Student: The target is a DUF4019 domain-containing protein from Gammaproteobacteria: MKKLILILSLCISSVAWANPMSGSSAAQEWLNIIDAGQYGESWQKAGSFFKSQLSQNKWESILKGIRIPLGKVTSRAELSAKKYSTLPGVPDGKYLVIQFKTEFQNKKSSTETLTLSKNSGQWLPVGYFIN

The starting binder is a nanobody: QVQLVESGGGLAKPGGSLRLSCVATGTGGSTVVMGWYRQAPGKDRELVAEITSTGLTNYADSVKGRFTISRDDAKNAVYLQMSDLKSEDTAVYYCNIISRRPDEDIPMFFAYWGQGTRVTVSS

This is the structural model for those sequences.
Amino acid sequence: MKKLILILSLCISSVAWANPMSGSSAAQEWLNIIDAGQYGESWQKAGSFFKSQLSQNKWESILKGIRIPLGKVTSRAELSAKKYSTLPGVPDGKYLVIQFKTEFQNKKSSTETLTLSKNSGQWLPVGYFIN
Amino acid sequence: QVQLVESGGGLAKPGGSLRLSCVATGTGGSTVVMGWYRQAPGKDRELVAEITSTGLTNYADSVKGRFTISRDDAKNAVYLQMSDLKSEDTAVYYCNIISRRPDEDIPMFFAYWGQGTRVTVSS
């Protein structure tokens, strides 16, 4: 079972290597999954650190509590993107912290902050917060 | 440093009650999930109950209607009121929290675990 999963991942890695996605594009794609209410899928597509810290069920409960009351996204614009090689409490590597100015049906002024890691070879989410 | 201090375990008879408490320090006030897990001898650790910062709860089927989870954000504490205790509730109970880093406003979640408190239910 574990060996079959590794073989499948190797094939996917070859394709990803040919056309790597930017951190901002990876962030937008992941947020689109959340916007569609696909909270379980957003966990499935997150980075290994994220998954090591919380279960899919916990993540779905967090997002249900936060996103449902806000309603649908009505606008989202990137405010900043900052690269880091070190972050306290995690292995050194390549990290990107992106902030968005986001409006929801029920909250006109919010900031979404997303942390991505490229330690796996592609930008994958490892943290998300809404003000 | 984040520290979790559990209390309230002990010996109970079937049908009895216990109240578990867990106080977290060093979190910086950004705890998004608090909960309880348990591990009986020879079994995997399992979720008992959890509560999010927005008040959503999740209970294991085996404890629904008998256990109640609550949190007090002013004290950064989570509680498990256990009623109608059964022998199958015998386990070590672990406090678990999911929090952001106490020193940084970087949105990464970290899981923290208590050392566990033993609950024994026997006739």

How does it sit?

Tutor: Every structure and outcome here is computed, and none is measured. Numbering runs sequentially along each chain. The binder's CDR1 and CDR2 lie against a helical stretch of the target, where binder Tyr37 hydrogen-bonds to target Lys58 and binder Glu50 forms a salt bridge with it. CDR3 spreads over target helix, strand and loop residues, with its Met108, Phe109 and Phe110 on a hydrophobic patch that includes target Phe49, Phe50 and Val90. Each mutant alters the binder and is compared with the incumbent, the best design so far.

Student: How do Thr54Ser, Leu56Val and Arg100Lys together alter the interaction?

Tutor: The predicted interaction is greatly diminished, with no reliable pose. In the incumbent, CDR2's Thr54 touches target Gly65, its Leu56 touches target Lys64 and Gly65, and CDR3's Arg100 rests on target Phe129. All three side chains shrink, which may cost packing, but none can be singled out.

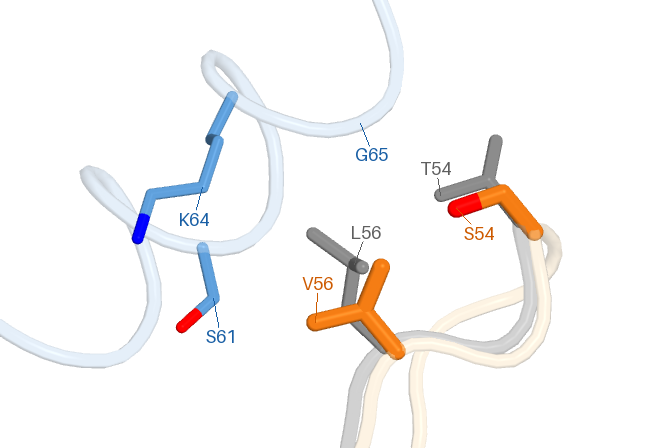
Thr54Ser and Leu56Val, overlaid on the earlier pose, near target Ser61, Lys64 and Gly65, with old side chains gray, new ones orange and target residues blue. Only one of the repeated predictions is pictured each time, with dashes for its possible hydrogen bonds; the text counts only contacts that most of the models share.

Student: Does the binder bind better with Ser30Arg?

Tutor: No, it is predicted to bind far worse. The mutant has no dependable placement, yet CDR1's Ser30 has no steady contact to lose, so contacts do not explain this.

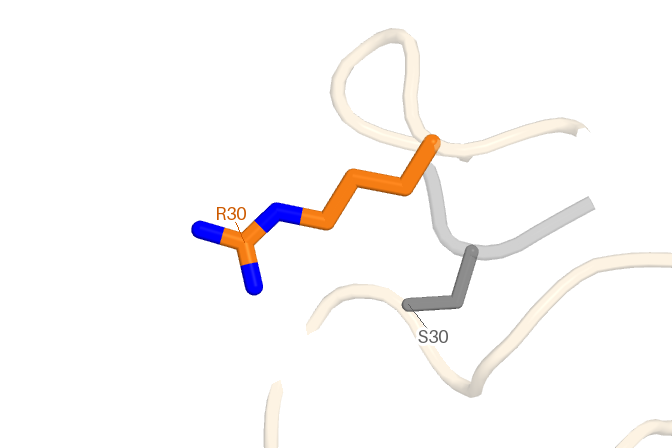
Ser30Arg, with no target residue close enough to draw.

Student: What happens to binding with Leu56Arg?

Tutor: Predicted binding deteriorates sharply, and no convincing complex emerges. Leucine can lie along the hydrocarbon stem of target Lys64, whereas arginine may bring an unwelcome positive charge beside it.

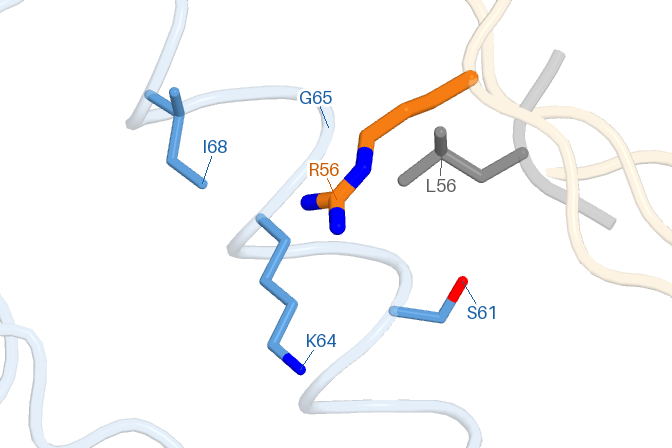
Leu56Arg near target Ser61, Lys64, Gly65 and Ile68.

Student: Is binding preserved, improved or reduced following Met108Val?

Tutor: Reduced, in the prediction. Valine keeps target Phe49 and Thr115 but loses Val90 and Val126, although binder Phe110 picks up target Gly89. A short, branched side chain probably cannot span the patch as flexible methionine does.

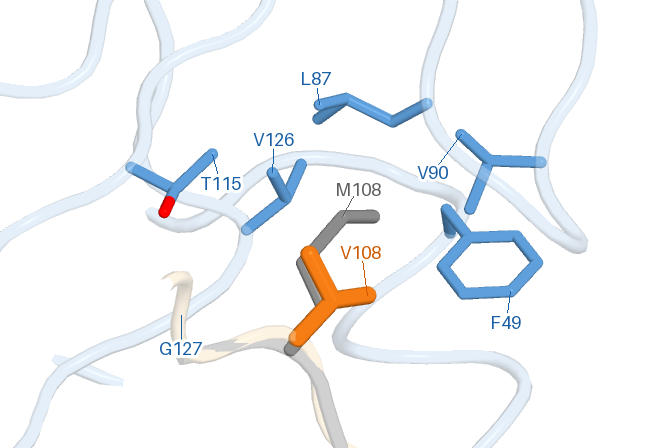
Met108Val among target Phe49, Val90, Thr115 and Val126.

Student: True or false: Phe110Val would favor binding.

Tutor: False; it is expected to disfavor binding strongly, leaving the pose uncertain. The incumbent's ring covers target Phe49 and Val90, and valine probably offers too little hydrophobic surface to replace it.

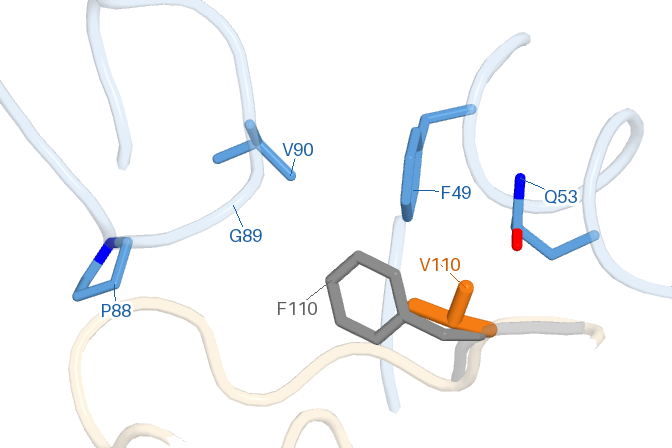
Phe110Val, overlaid on the earlier pose, near target Phe49 and Val90.

Student: How does Ile106Leu alter the interaction?

Tutor: The modelled interaction is much diminished, with no trustworthy arrangement. CDR3's Ile106 sits against Leu87 in a target loop. Leucine is equally large and similarly greasy but branches farther out, so shape may matter here.

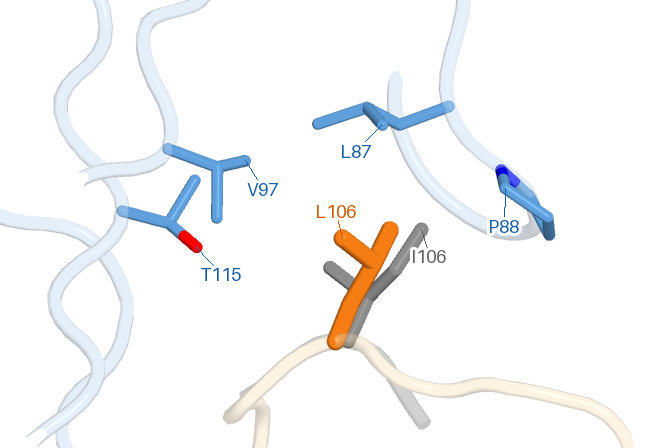
Ile106Leu near target Leu87, Pro88, Val97 and Thr115.

Student: Does the binder bind better with Ile106His?

Tutor: No, far worse by prediction, again without a reliable pose. A polar ring may suit target Leu87 poorly, but since leucine also fares badly, limited room could explain both mutants.

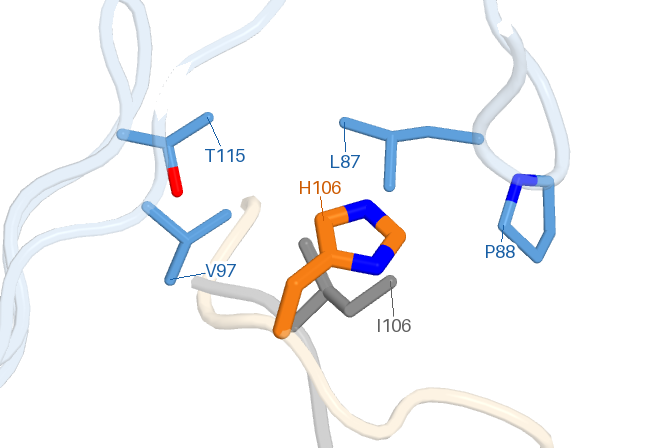
Ile106His near target Leu87, Pro88, Val97 and Thr115.

Student: What happens to binding with Thr54Asn?

Tutor: Predicted binding deteriorates. Asparagine still touches target Gly65 and adds a hydrogen bond to its backbone, while binder Asn96 gains one to target Lys58. However, binder Glu50 loses its salt bridge with that lysine, which may outweigh both gains.

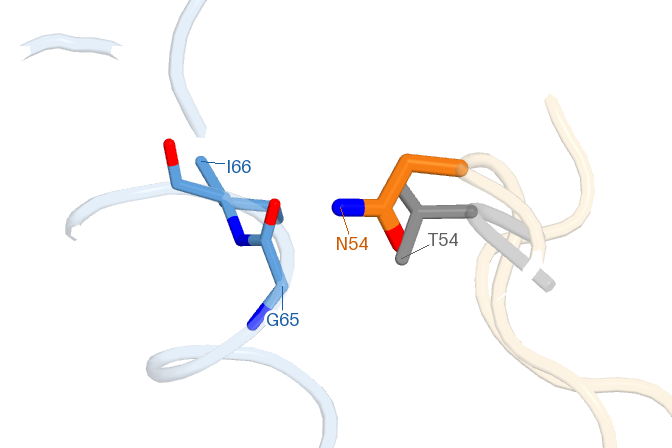
Thr54Asn beside target Gly65 and Ile66.

Student: Is binding preserved, improved or reduced following Leu56Ala?

Tutor: Greatly reduced, as computed, and the binder finds no clear position. A methyl group probably cannot reproduce leucine's packing on target Lys64 and Gly65. Alanine is uncharged, so repulsion cannot be the whole story at this position.

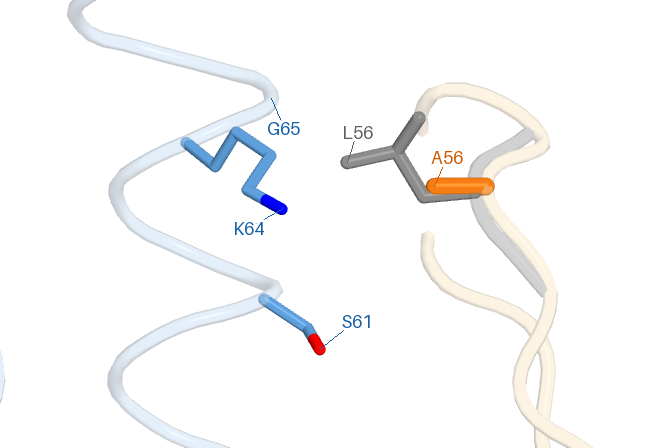
Leu56Ala, overlaid on the earlier pose, near target Ser61, Lys64 and Gly65.

Student: True or false: Pro107Tyr would favor binding.

Tutor: True, according to the prediction, and this mutant becomes the incumbent. Tyrosine keeps proline's contacts with target Thr113 and Phe129, reaches Val97, and trades a backbone hydrogen bond with target Tyr128 for one to Thr115. Its ring plausibly covers these strands more fully.

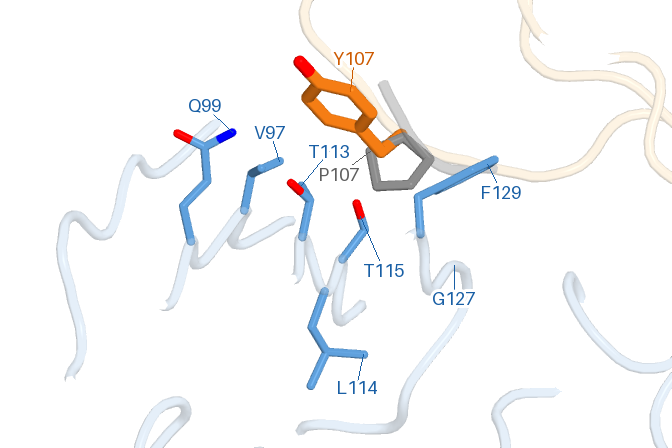
Pro107Tyr near target Val97, Thr113, Thr115 and Phe129.

Student: How does Tyr107Trp alter the interaction?

Tutor: The predicted interaction is diminished. Tryptophan retains target Thr113 and Phe129 but loses Val97 and the Thr115 hydrogen bond, and binder Phe109 leaves target Trp59. The larger ring may displace this part of CDR3.

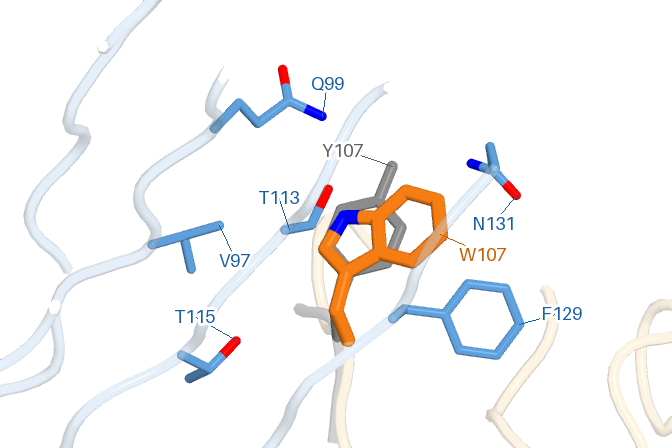
Tyr107Trp near target Val97, Thr113, Thr115 and Phe129.

Student: With Tyr107 in place, does the binder bind better with Ser30Arg?

Tutor: Yes, it is predicted to bind better, and Arg30 is carried forward. Neither side chain touches the target steadily, and binder Ile98 loses target Leu54, so contacts offer no explanation. The same replacement has opposite outcomes in different backgrounds.

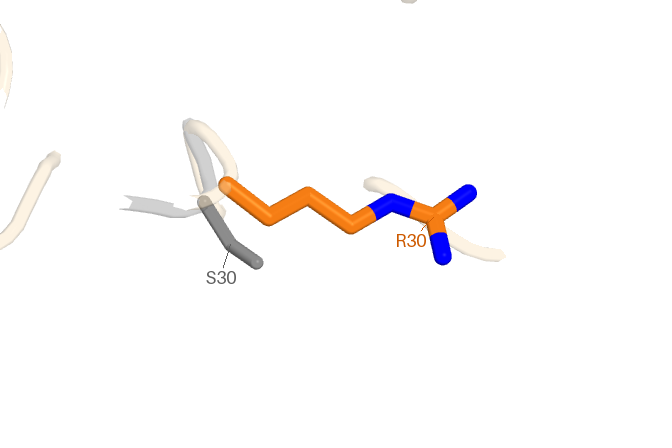
Ser30Arg, with no target residue within drawing range.

Student: What happens to binding with Asp103Leu?

Tutor: Computed binding deteriorates greatly. Unlike the unengaged aspartate, leucine meets target Pro88, while binder Ile98 regains target Leu54 and binder Ile106 gains target Tyr84. But binder Tyr107 loses its hydrogen bond to target Thr115, binder Met108 loses target Tyr95, and binder Phe109 loses target Gly127. The new contacts may come at the cost of CDR3's overall fit.

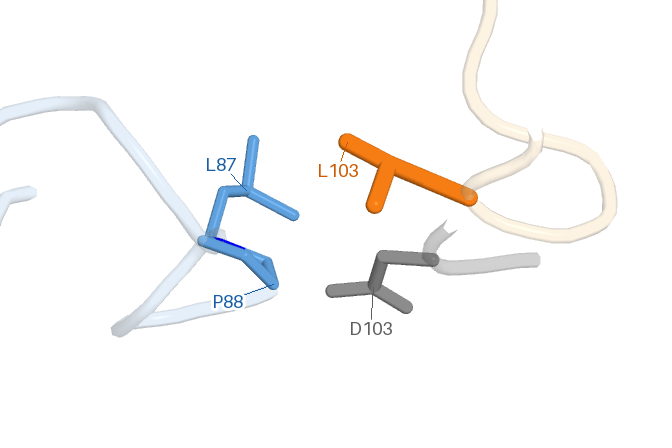
Asp103Leu beside target Leu87 and Pro88.

Student: Is binding preserved, improved or reduced following Val33Leu, Ile98Val and Pro102Arg together?

Tutor: Reduced, as modelled. CDR1's position 33 keeps target Lys58 but loses Ile62, CDR3's position 98 exchanges target Lys58 for Leu54, and position 102 has no steady contact either way. Looser packing around the target helix may contribute, but the replacements are not separated.

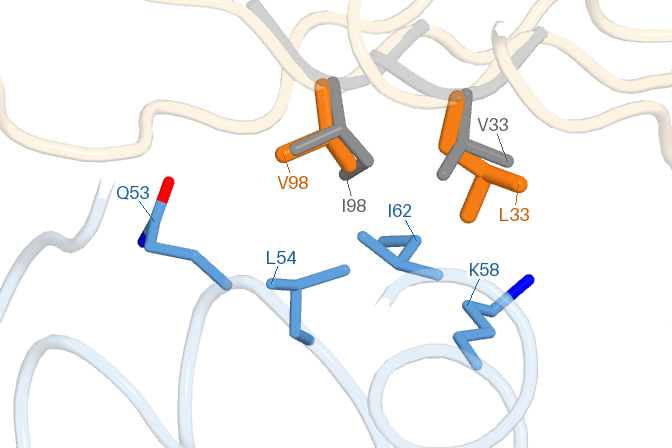
Val33Leu and Ile98Val near target Leu54, Lys58 and Ile62.

Student: True or false: in the present incumbent, Leu56Arg would favor binding.

Tutor: False; it is predicted to disfavor binding heavily, with the pose again unresolved. Leu56 still rests on target Lys64, and that nonpolar fit appears to matter in this background too.

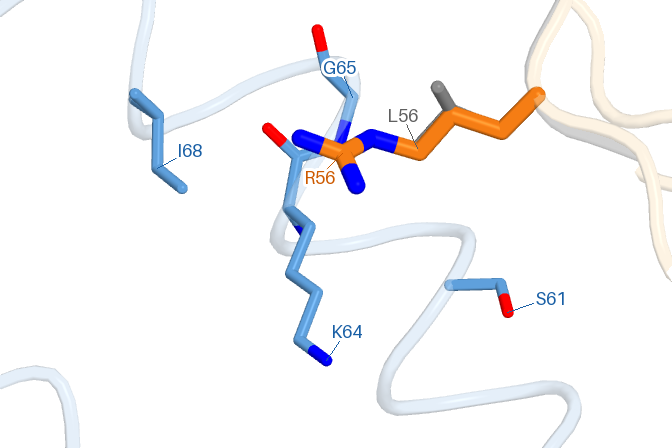
Leu56Arg, overlaid on the earlier pose, near target Ser61, Lys64, Gly65 and Ile68.

Student: How do Asp103Leu, Ile106Ala and Ala111Asp together alter the interaction?

Tutor: The predicted interaction is greatly enhanced, and all three enter the incumbent. Leu103 meets target Pro88, Ala106 keeps target Leu87 and adds Thr115, and Asp111 preserves alanine's packing and backbone hydrogen bond with target Gln53. Binder Glu104 gains target Tyr84 and Leu87, and binder Ile98 regains target Leu54. Binder Val32 loses its packing on target Ile62, and the hydrogen bonds from binder Arg101 to target Pro88 and from binder Tyr107 to target Thr115 disappear.

Since Asp103Leu alone fares badly, its partners matter. A smaller residue at 106 may let the loop settle closer, but no mutant isolates that effect.

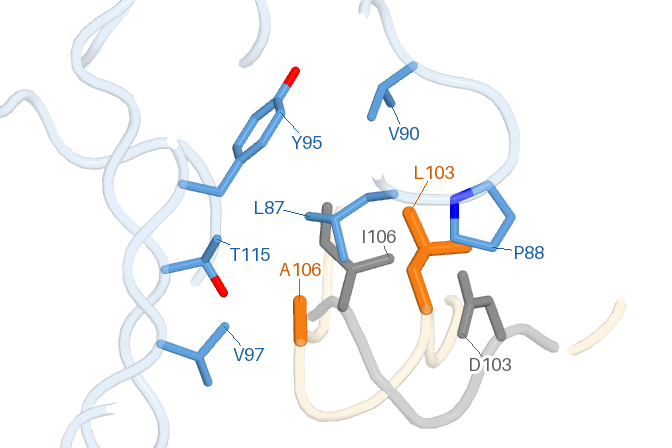
Ile106Ala and Asp103Leu near target Leu87, Pro88 and Thr115.

Student: Does the binder bind better with Arg100Trp?

Tutor: No, predicted binding is far worse. Tryptophan keeps target Phe129, adds Ile66 and hydrogen-bonds to the backbone of target Tyr128, yet binder Tyr107 loses target Thr113. Accommodating the rigid ring may pull CDR3 out of place.

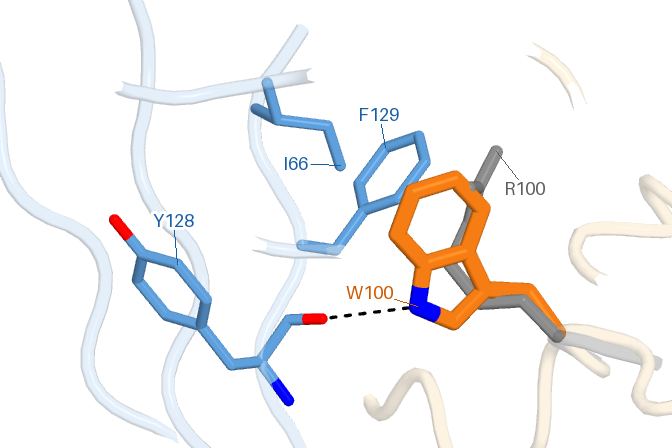
Arg100Trp near target Ile66, Tyr128 and Phe129.

Student: What happens to binding with Val32Ile, Tyr107Ser and Asp111Ile together?

Tutor: Modelled binding deteriorates severely, with no credible pose. In the incumbent, Val32 only grazes target Ile62, Tyr107 covers target Thr113 and Phe129, and Asp111 engages target Gln53. Losing the aromatic ring is a plausible cause, though either other replacement could contribute.

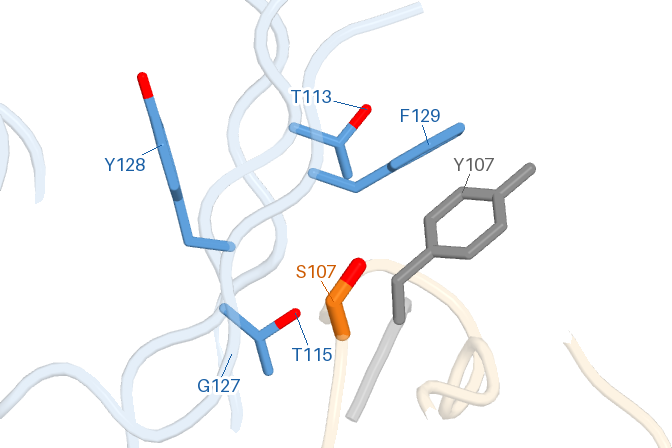
Tyr107Ser, overlaid on the earlier pose, near target Thr113, Thr115 and Phe129.

Student: Which design is best overall?

Tutor: The one carrying Ser30Arg, Asp103Leu, Ile106Ala, Pro107Tyr and Ala111Asp, which has a confident modelled interface and is predicted to bind far better than the start: QVQLVESGGGLAKPGGSLRLSCVATGTGGRTVVMGWYRQAPGKDRELVAEITSTGLTNYADSVKGRFTISRDDAKNAVYLQMSDLKSEDTAVYYCNIISRRPLEDAYMFFDYWGQGTRVTVSS

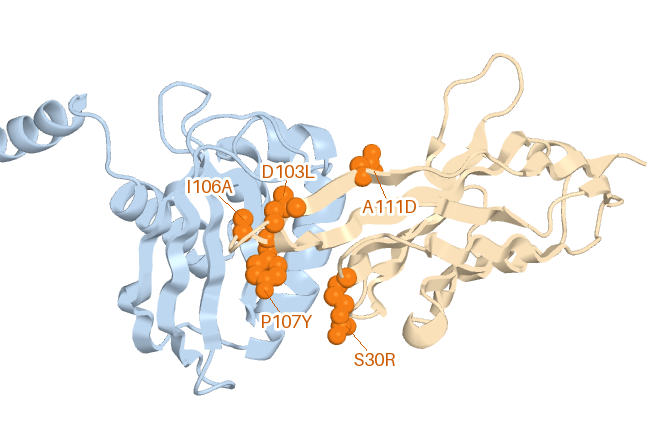
The whole final complex, with the target pale blue, the binder pale orange and side chains that differ from the start as orange spheres.

Student: What does this target want from a binder?

Tutor: The predictions favor large hydrophobic CDR3 side chains over target Phe49, Phe50, Leu54, Trp59, Val90 and Val126, supplied by binder Met108, Phe109 and Phe110. They prefer tyrosine at binder position 107 against target Thr113 and Phe129, with binder Arg100 also on Phe129. Binder Leu103, Ala106 and Asp111 are favored as a set, and in that design binder Asp105 forms a salt bridge with target Lys82 and a hydrogen bond to target Tyr84.

Along the target helix, they favor keeping binder Thr54 and Leu56, and the salt bridge from binder Glu50 to target Lys58. Binder Arg30 is favored only with Tyr107 present.

On the binder, they argue against valine at 108 or 110, tryptophan at 100 or 107, leucine or histidine at 106, asparagine at 54, arginine or alanine at 56, and Leu103 on its own. An added contact is no guarantee of better predicted binding when others are lost.